# Design review: an antibody Fv against a rhodanese domain-containing protein

The target is a rhodanese domain-containing protein from Thermodesulfobacteriota, or possibly one domain of it.

Target sequence: MLRIISSFVGLLISVLPGHAEDDVNIIDIVQTDRLLQDGAVFIDNRLEQKFFLGHIKGAVNLPFFVENDPGNKMTRENLFKAIGDKETVVFYCTGNQRAYHALKQAKQWGVSAEMYWYKNGFEEWKMLKKKIVD

Starting Fv, numbered sequentially along each chain: VH: QVQLQQSGAELVKPGASVKLSCKASGYTFTFRDMQWVKQRPGQGLEWIGEIDPDSRVTNYNQKFKGKATLTVDTSSSTAYMQLSSLTSEDSAVYYCANGSSALDYWGQGTTLTVSS VL: DVVMTQTPLSLPVSLGDQASISCRSSQSLSEKKGKIFRHWYLQKPGQSPKLLIYKLSNRFSGVPDRFSGSGSGTDFTLKISRVEAEDLGVYFCSQLHKERFTFGGGTKLEIK

All structures and binding effects here are computed predictions, so experiments could show something different.

## 1. VH positions 54, 99 and 100

Replacing VH aspartate 54 with tyrosine, glycine 99 with lysine and serine 100 with glutamate gives a large predicted loss against the starting design. VH Asp54 originally hydrogen-bonds to the backbone of target Gln97 and Arg98, while VH Ser100 contacts target Gln49 and Phe65. The variant cannot be placed reliably. A bulky ring may suit the aspartate's site poorly, but any of the replacements could be responsible.

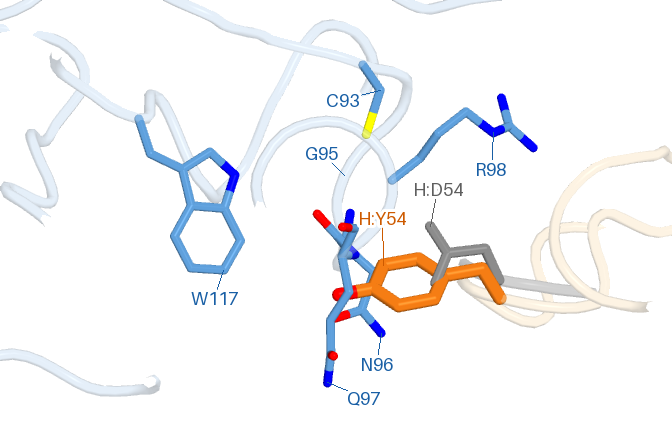
VH aspartate 54 to tyrosine is overlaid on the earlier pose near target Asn96, Gln97 and Arg98, with the old side chain gray, the new one orange and target residues blue. Throughout, dashed lines are the polar contacts of just the one model drawn; a bond that most other predictions lack is treated as absent in the text.

## 2. VH positions 31 and 101

The variant changing VH phenylalanine 31 to tyrosine and serine 101 to leucine ranks far lower than the start. VH Phe31 rests against target Phe64, Phe65, Arg98 and His101, whereas VH Ser101 only grazes target Glu48 and Gln49. The new pose is too uncertain for contacts to explain the loss.

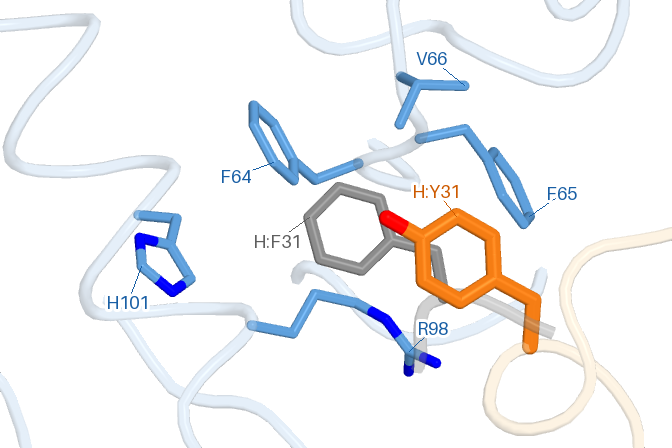
VH phenylalanine 31 to tyrosine is shown beside target Phe64, Phe65, Arg98 and His101.

## 3. VH position 101, VL positions 55 and 99

Changing VH serine 101 to threonine, VL lysine 55 to proline and VL glutamate 99 to aspartate is computed to be strongly unfavorable. In the starting design, VL Lys55 forms a salt bridge with target Glu48, and VL Glu99 leans on target Leu53. No dependable pose emerges for the variant. Proline cannot keep the salt bridge and restricts the backbone, making it a plausible but unproven cause.

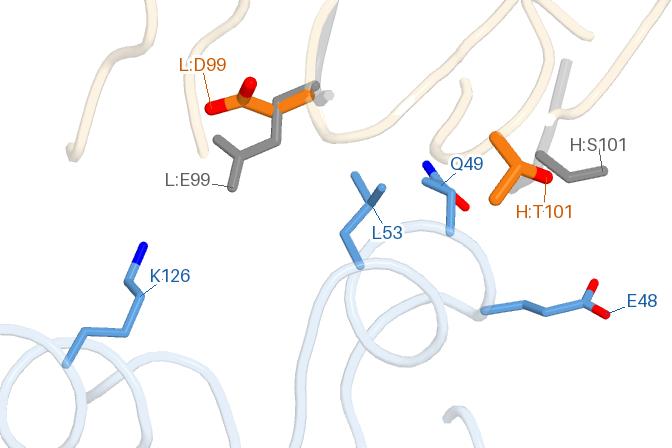
VL glutamate 99 to aspartate and VH serine 101 to threonine are overlaid on the earlier pose near target Glu48, Gln49 and Leu53.

## 4. VH position 32, VL position 96

With VH arginine 32 changed to methionine and VL leucine 96 to asparagine, the variant scores far below the start. VH Arg32 lies against target Phe65 and pairs with target Asp69, while VL Leu96 touches target Gln49. The new contacts are uncertain, but methionine offers the aspartate no good polar partner, and asparagine supplies less nonpolar surface than leucine. Either could matter.

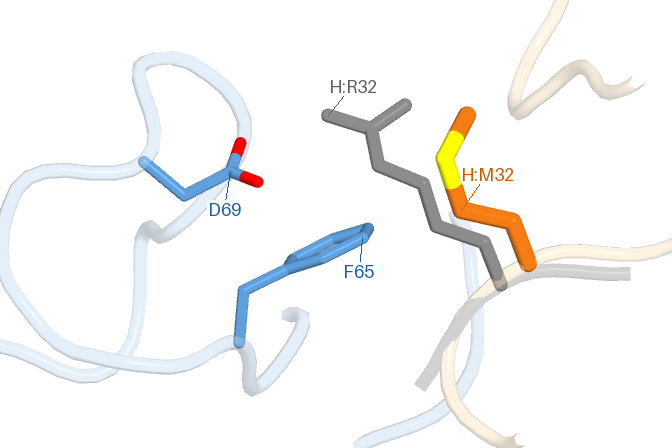
VH arginine 32 to methionine is shown with target Phe65 and Asp69.

## 5. VL position 37

A single replacement, VL phenylalanine 37 to histidine, brings a large predicted loss. The original ring sits against target Glu48, Gln49 and Phe52. Although the variant has no trustworthy pose, the result suggests that this helical patch prefers a nonpolar ring to a smaller, more polar one. The starting design remains the current lead.

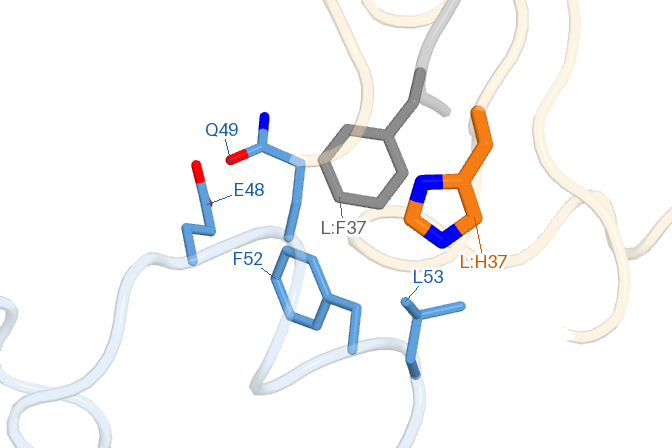
VL phenylalanine 37 to histidine is shown next to target Glu48, Gln49 and Phe52.

## 6. VH positions 31, 99 and 101

Changing VH phenylalanine 31 to tyrosine, glycine 99 to arginine and serine 101 to leucine gives a predicted gain, and this variant becomes the current lead. VH Tyr31 stays against target Phe64 and Phe65, adding contact with Val66 and a backbone hydrogen bond to Arg98. VH Arg99 rests on target Leu47, which glycine hardly reached, and VH Leu101 makes a backbone hydrogen bond to target Gln49.

Only VH Arg99 separates this design from variant 2, so it makes the difference in this background. Its packing may help, but the contacts explain the gain poorly: the arginine sits near the like charge of target Lys50, and salt bridges disappear between VH Glu50 and target Lys50 and between VH Asp52 and target Arg98.

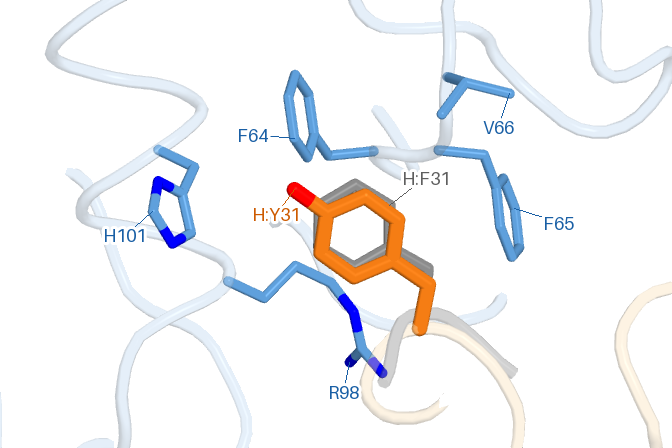
VH phenylalanine 31 to tyrosine is shown among target Phe64, Phe65, Val66 and Arg98.

## 7. VH position 55

Changing VH serine 55 to alanine is computed to be favorable, and the replacement carries forward. Both residues lie against target Thr94 and Gly95, so no new contact accounts for the gain. This loop may simply prefer a small side chain without a hydroxyl to satisfy.

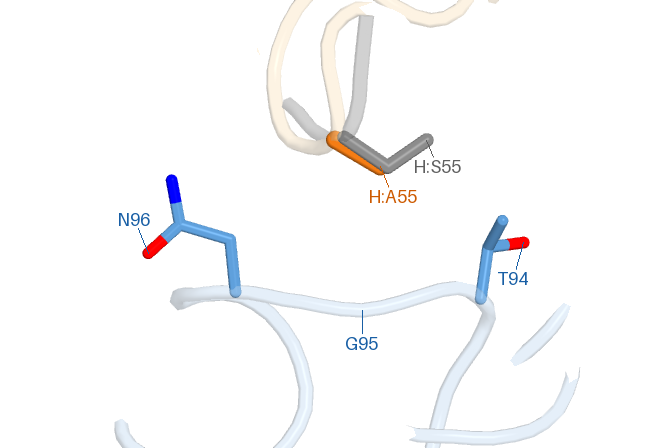
VH serine 55 to alanine is shown beside target Thr94, Gly95 and Asn96.

## 8. VH positions 32 and 52

The variant changing VH arginine 32 to tyrosine and aspartate 52 to glutamate scores above the current lead and takes its place. VH Tyr32 trades the salt bridge with target Asp69 for a hydrogen bond, keeps contact with target Phe65 and adds Val66. VH Glu52 retains the aspartate's current salt bridge to target Lys50 and, being longer, also hydrogen-bonds to target Thr94.

Elsewhere, VH Asp33 pairs with target Arg98 and VH Glu50 with target Lys50, while VH Thr30 and Leu101 lose backbone hydrogen bonds. Broader packing and longer reach may both contribute.

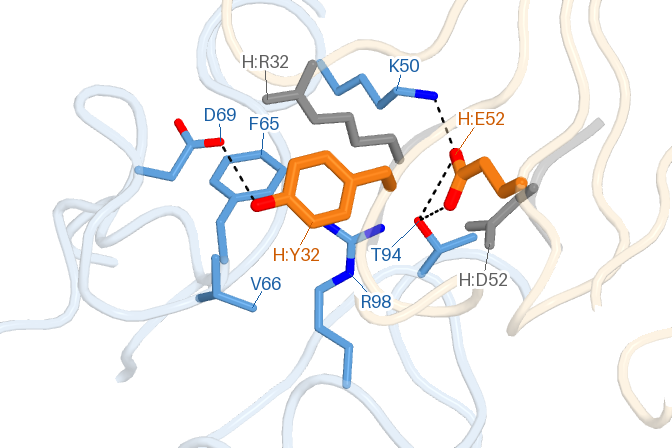
VH arginine 32 to tyrosine and aspartate 52 to glutamate are shown with target Lys50, Phe65, Asp69 and Thr94.

## 9. VH position 55

With VH alanine 55 changed to proline, the design ranks lower, so alanine stays. Proline touches the same target residues, Thr94 and Gly95, but neighboring contacts shift. VH Tyr31 and Tyr32 both lose their packing against target Val66, and VH Tyr31 exchanges packing against target His101 for Arg98. Proline's rigidity may alter how the loops settle.

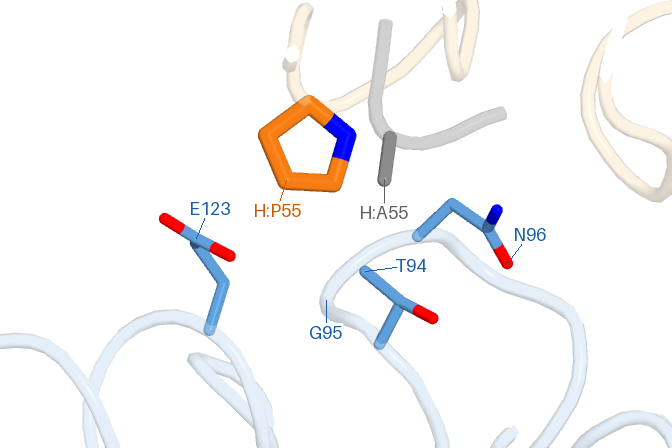
VH alanine 55 to proline is shown near target Thr94, Gly95 and Asn96.

## 10. VH positions 31, 52 and 101

Returning VH tyrosine 31 to phenylalanine, glutamate 52 to aspartate and leucine 101 to serine produces a large predicted loss. VH Phe31 keeps the tyrosine's contacts. The shorter VH Asp52 loses the salt bridge to target Lys50 and the hydrogen bond to Thr94, and VH Ser101 gives up the leucine's contact with target Pro70 and Gly71. This points toward VH positions 52 and 101, though neither is tested alone.

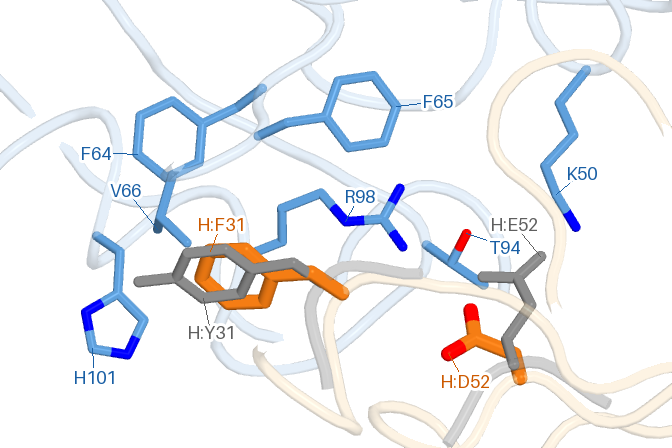
VH tyrosine 31 to phenylalanine and glutamate 52 to aspartate are shown with target Lys50, Phe64, Phe65 and Thr94.

## 11. VH position 50, VL positions 99 and 100

A predicted gain follows from changing VH glutamate 50 to tyrosine, VL glutamate 99 to leucine and VL arginine 100 to leucine, and all three enter the current lead. VH Tyr50 lies against target Lys50 in place of a salt bridge. VL Leu99 keeps contact with target Lys50 and Leu53, and meets target Gln49 through packing instead of a backbone hydrogen bond. VL position 100 has no lasting target contact before or after. Nonpolar coverage of this helix may be the benefit, but the contributions cannot be separated.

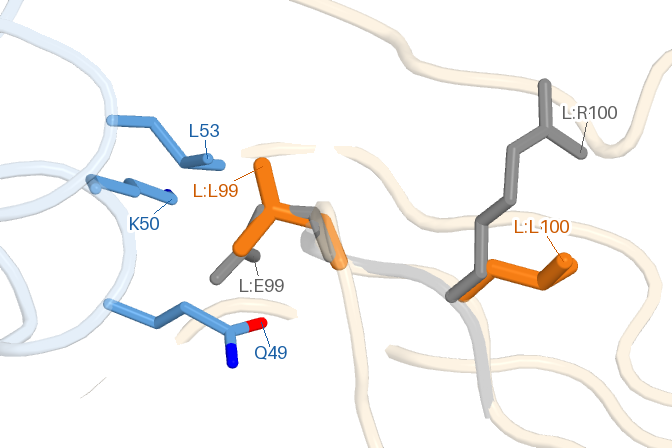
VL glutamate 99 to leucine and arginine 100 to leucine are shown with target Gln49, Lys50 and Leu53.

## 12. VH position 31, VL position 98

Changing VH tyrosine 31 to glutamine and VL lysine 98 to arginine is computed to be highly unfavorable. VH Gln31 keeps contact with target Phe65, Val66 and Arg98 but loses Phe64 and His101. VL Arg98 does not maintain the lysine's contact with target Leu53, and VH Arg99 comes away from target Leu47. The aromatic patch probably prefers a ring, although the VL replacement may share the cost.

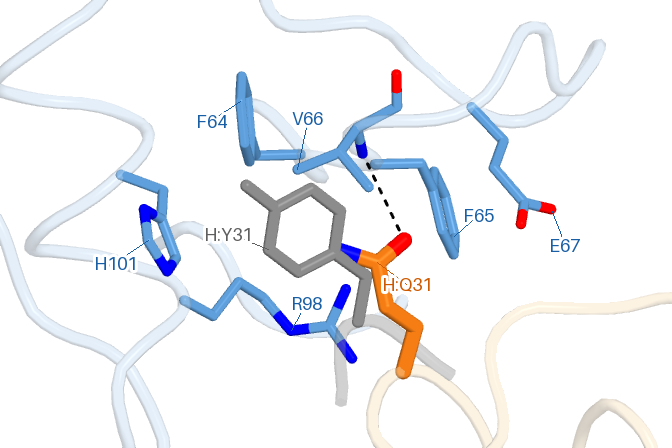
VH tyrosine 31 to glutamine is shown beside target Phe64, Phe65, Val66 and His101.

## 13. VH positions 32 and 100, VL position 96

The variant changing VH tyrosine 32 to glutamate, VH serine 100 to leucine and VL leucine 96 to valine scores far below the current lead. In that lead, VH Tyr32 and Ser100 both touch target Phe65 and hydrogen-bond to target Asp69, while VL Leu96 contacts target Gln49. The variant's placement is unresolved. Removing hydrogen-bond donors and adding negative charge near the aspartate is a likely penalty.

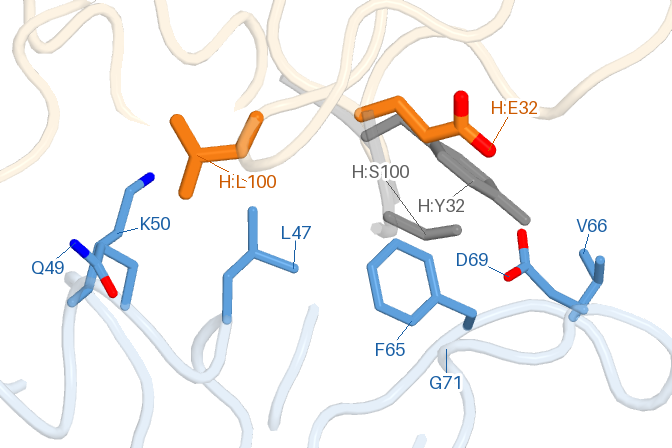
VH tyrosine 32 to glutamate and serine 100 to leucine are overlaid on the earlier pose near target Phe65, Val66 and Asp69.

## 14. VH position 50, VL positions 35 and 99

After changing VH tyrosine 50 to tryptophan, VL lysine 35 to leucine and VL leucine 99 to phenylalanine, the design ranks lower than the current lead. VH Trp50 only skims target Lys50, and VL Leu35 loses the backbone hydrogen bond to target Gln49. VL Phe99 keeps target Leu53 but loses Gln49 and Lys50. The larger rings may fit this helix less closely, despite new VL contacts with target Phe52 and Leu53.

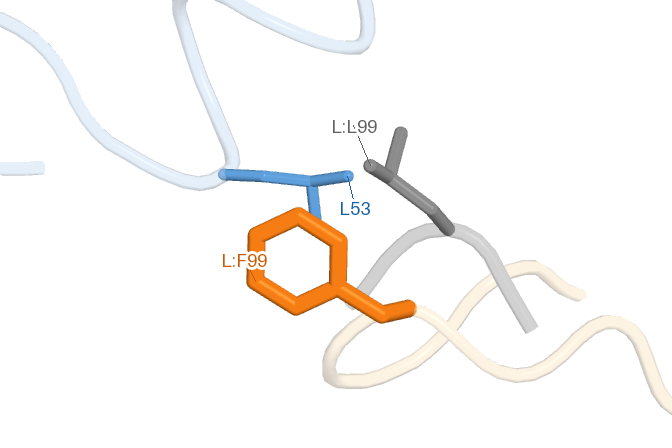
VL leucine 99 to phenylalanine is shown beside target Leu53, with the earlier binder overlaid on the new pose.

## The final design and what the predictions favor

Variant 11 is the best overall, ranking far higher than the start with a confidently predicted interface. It carries VH Tyr31, Tyr32, Tyr50, Glu52, Ala55, Arg99 and Leu101, with VL Leu99 and Leu100.

Final Fv: VH: QVQLQQSGAELVKPGASVKLSCKASGYTFTYYDMQWVKQRPGQGLEWIGYIEPDARVTNYNQKFKGKATLTVDTSSSTAYMQLSSLTSEDSAVYYCANRSLALDYWGQGTTLTVSS VL: DVVMTQTPLSLPVSLGDQASISCRSSQSLSEKKGKIFRHWYLQKPGQSPKLLIYKLSNRFSGVPDRFSGSGSGTDFTLKISRVEAEDLGVYFCSQLHKLLFTFGGGTKLEIK

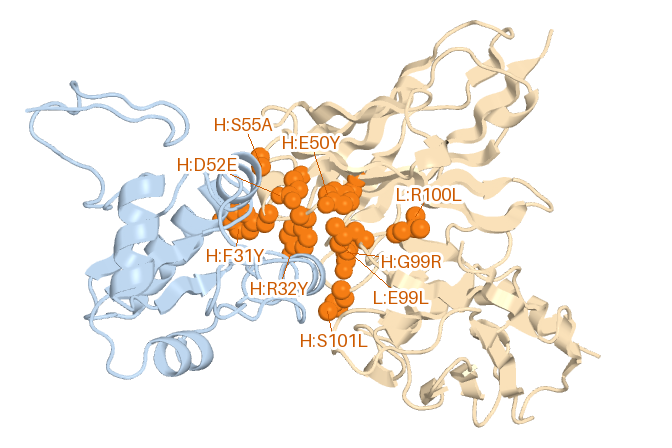
The final complex shows the target in pale blue and the binder in pale orange, with side chains that differ from the start as orange spheres.

Along the target loop from Phe64 to Gly71, the predictions favor an aromatic ring at VH 31, hydrogen-bond donors for target Asp69 at VH 32 and 100, and leucine at VH 101 when VH Arg99 accompanies it. Beside target Thr94 to Arg98, they favor glutamate's reach at VH 52, the original aspartate at VH 54 and a small alanine at VH 55. On the target helix from Glu48 to Leu53, they favor packing from VH Tyr50 and VL Phe37, Leu96 and Leu99, with VL Lys55 pairing with target Glu48, and VH Asp33 and Glu52 with target Lys50.

The clearest replacements to avoid are histidine at VL 37 and proline at VH 55, each tested alone. Less directly, the predictions argue against negative charge beside target Asp69, losing the ring at VH 31, and bulkier rings at VH 50 and VL 99.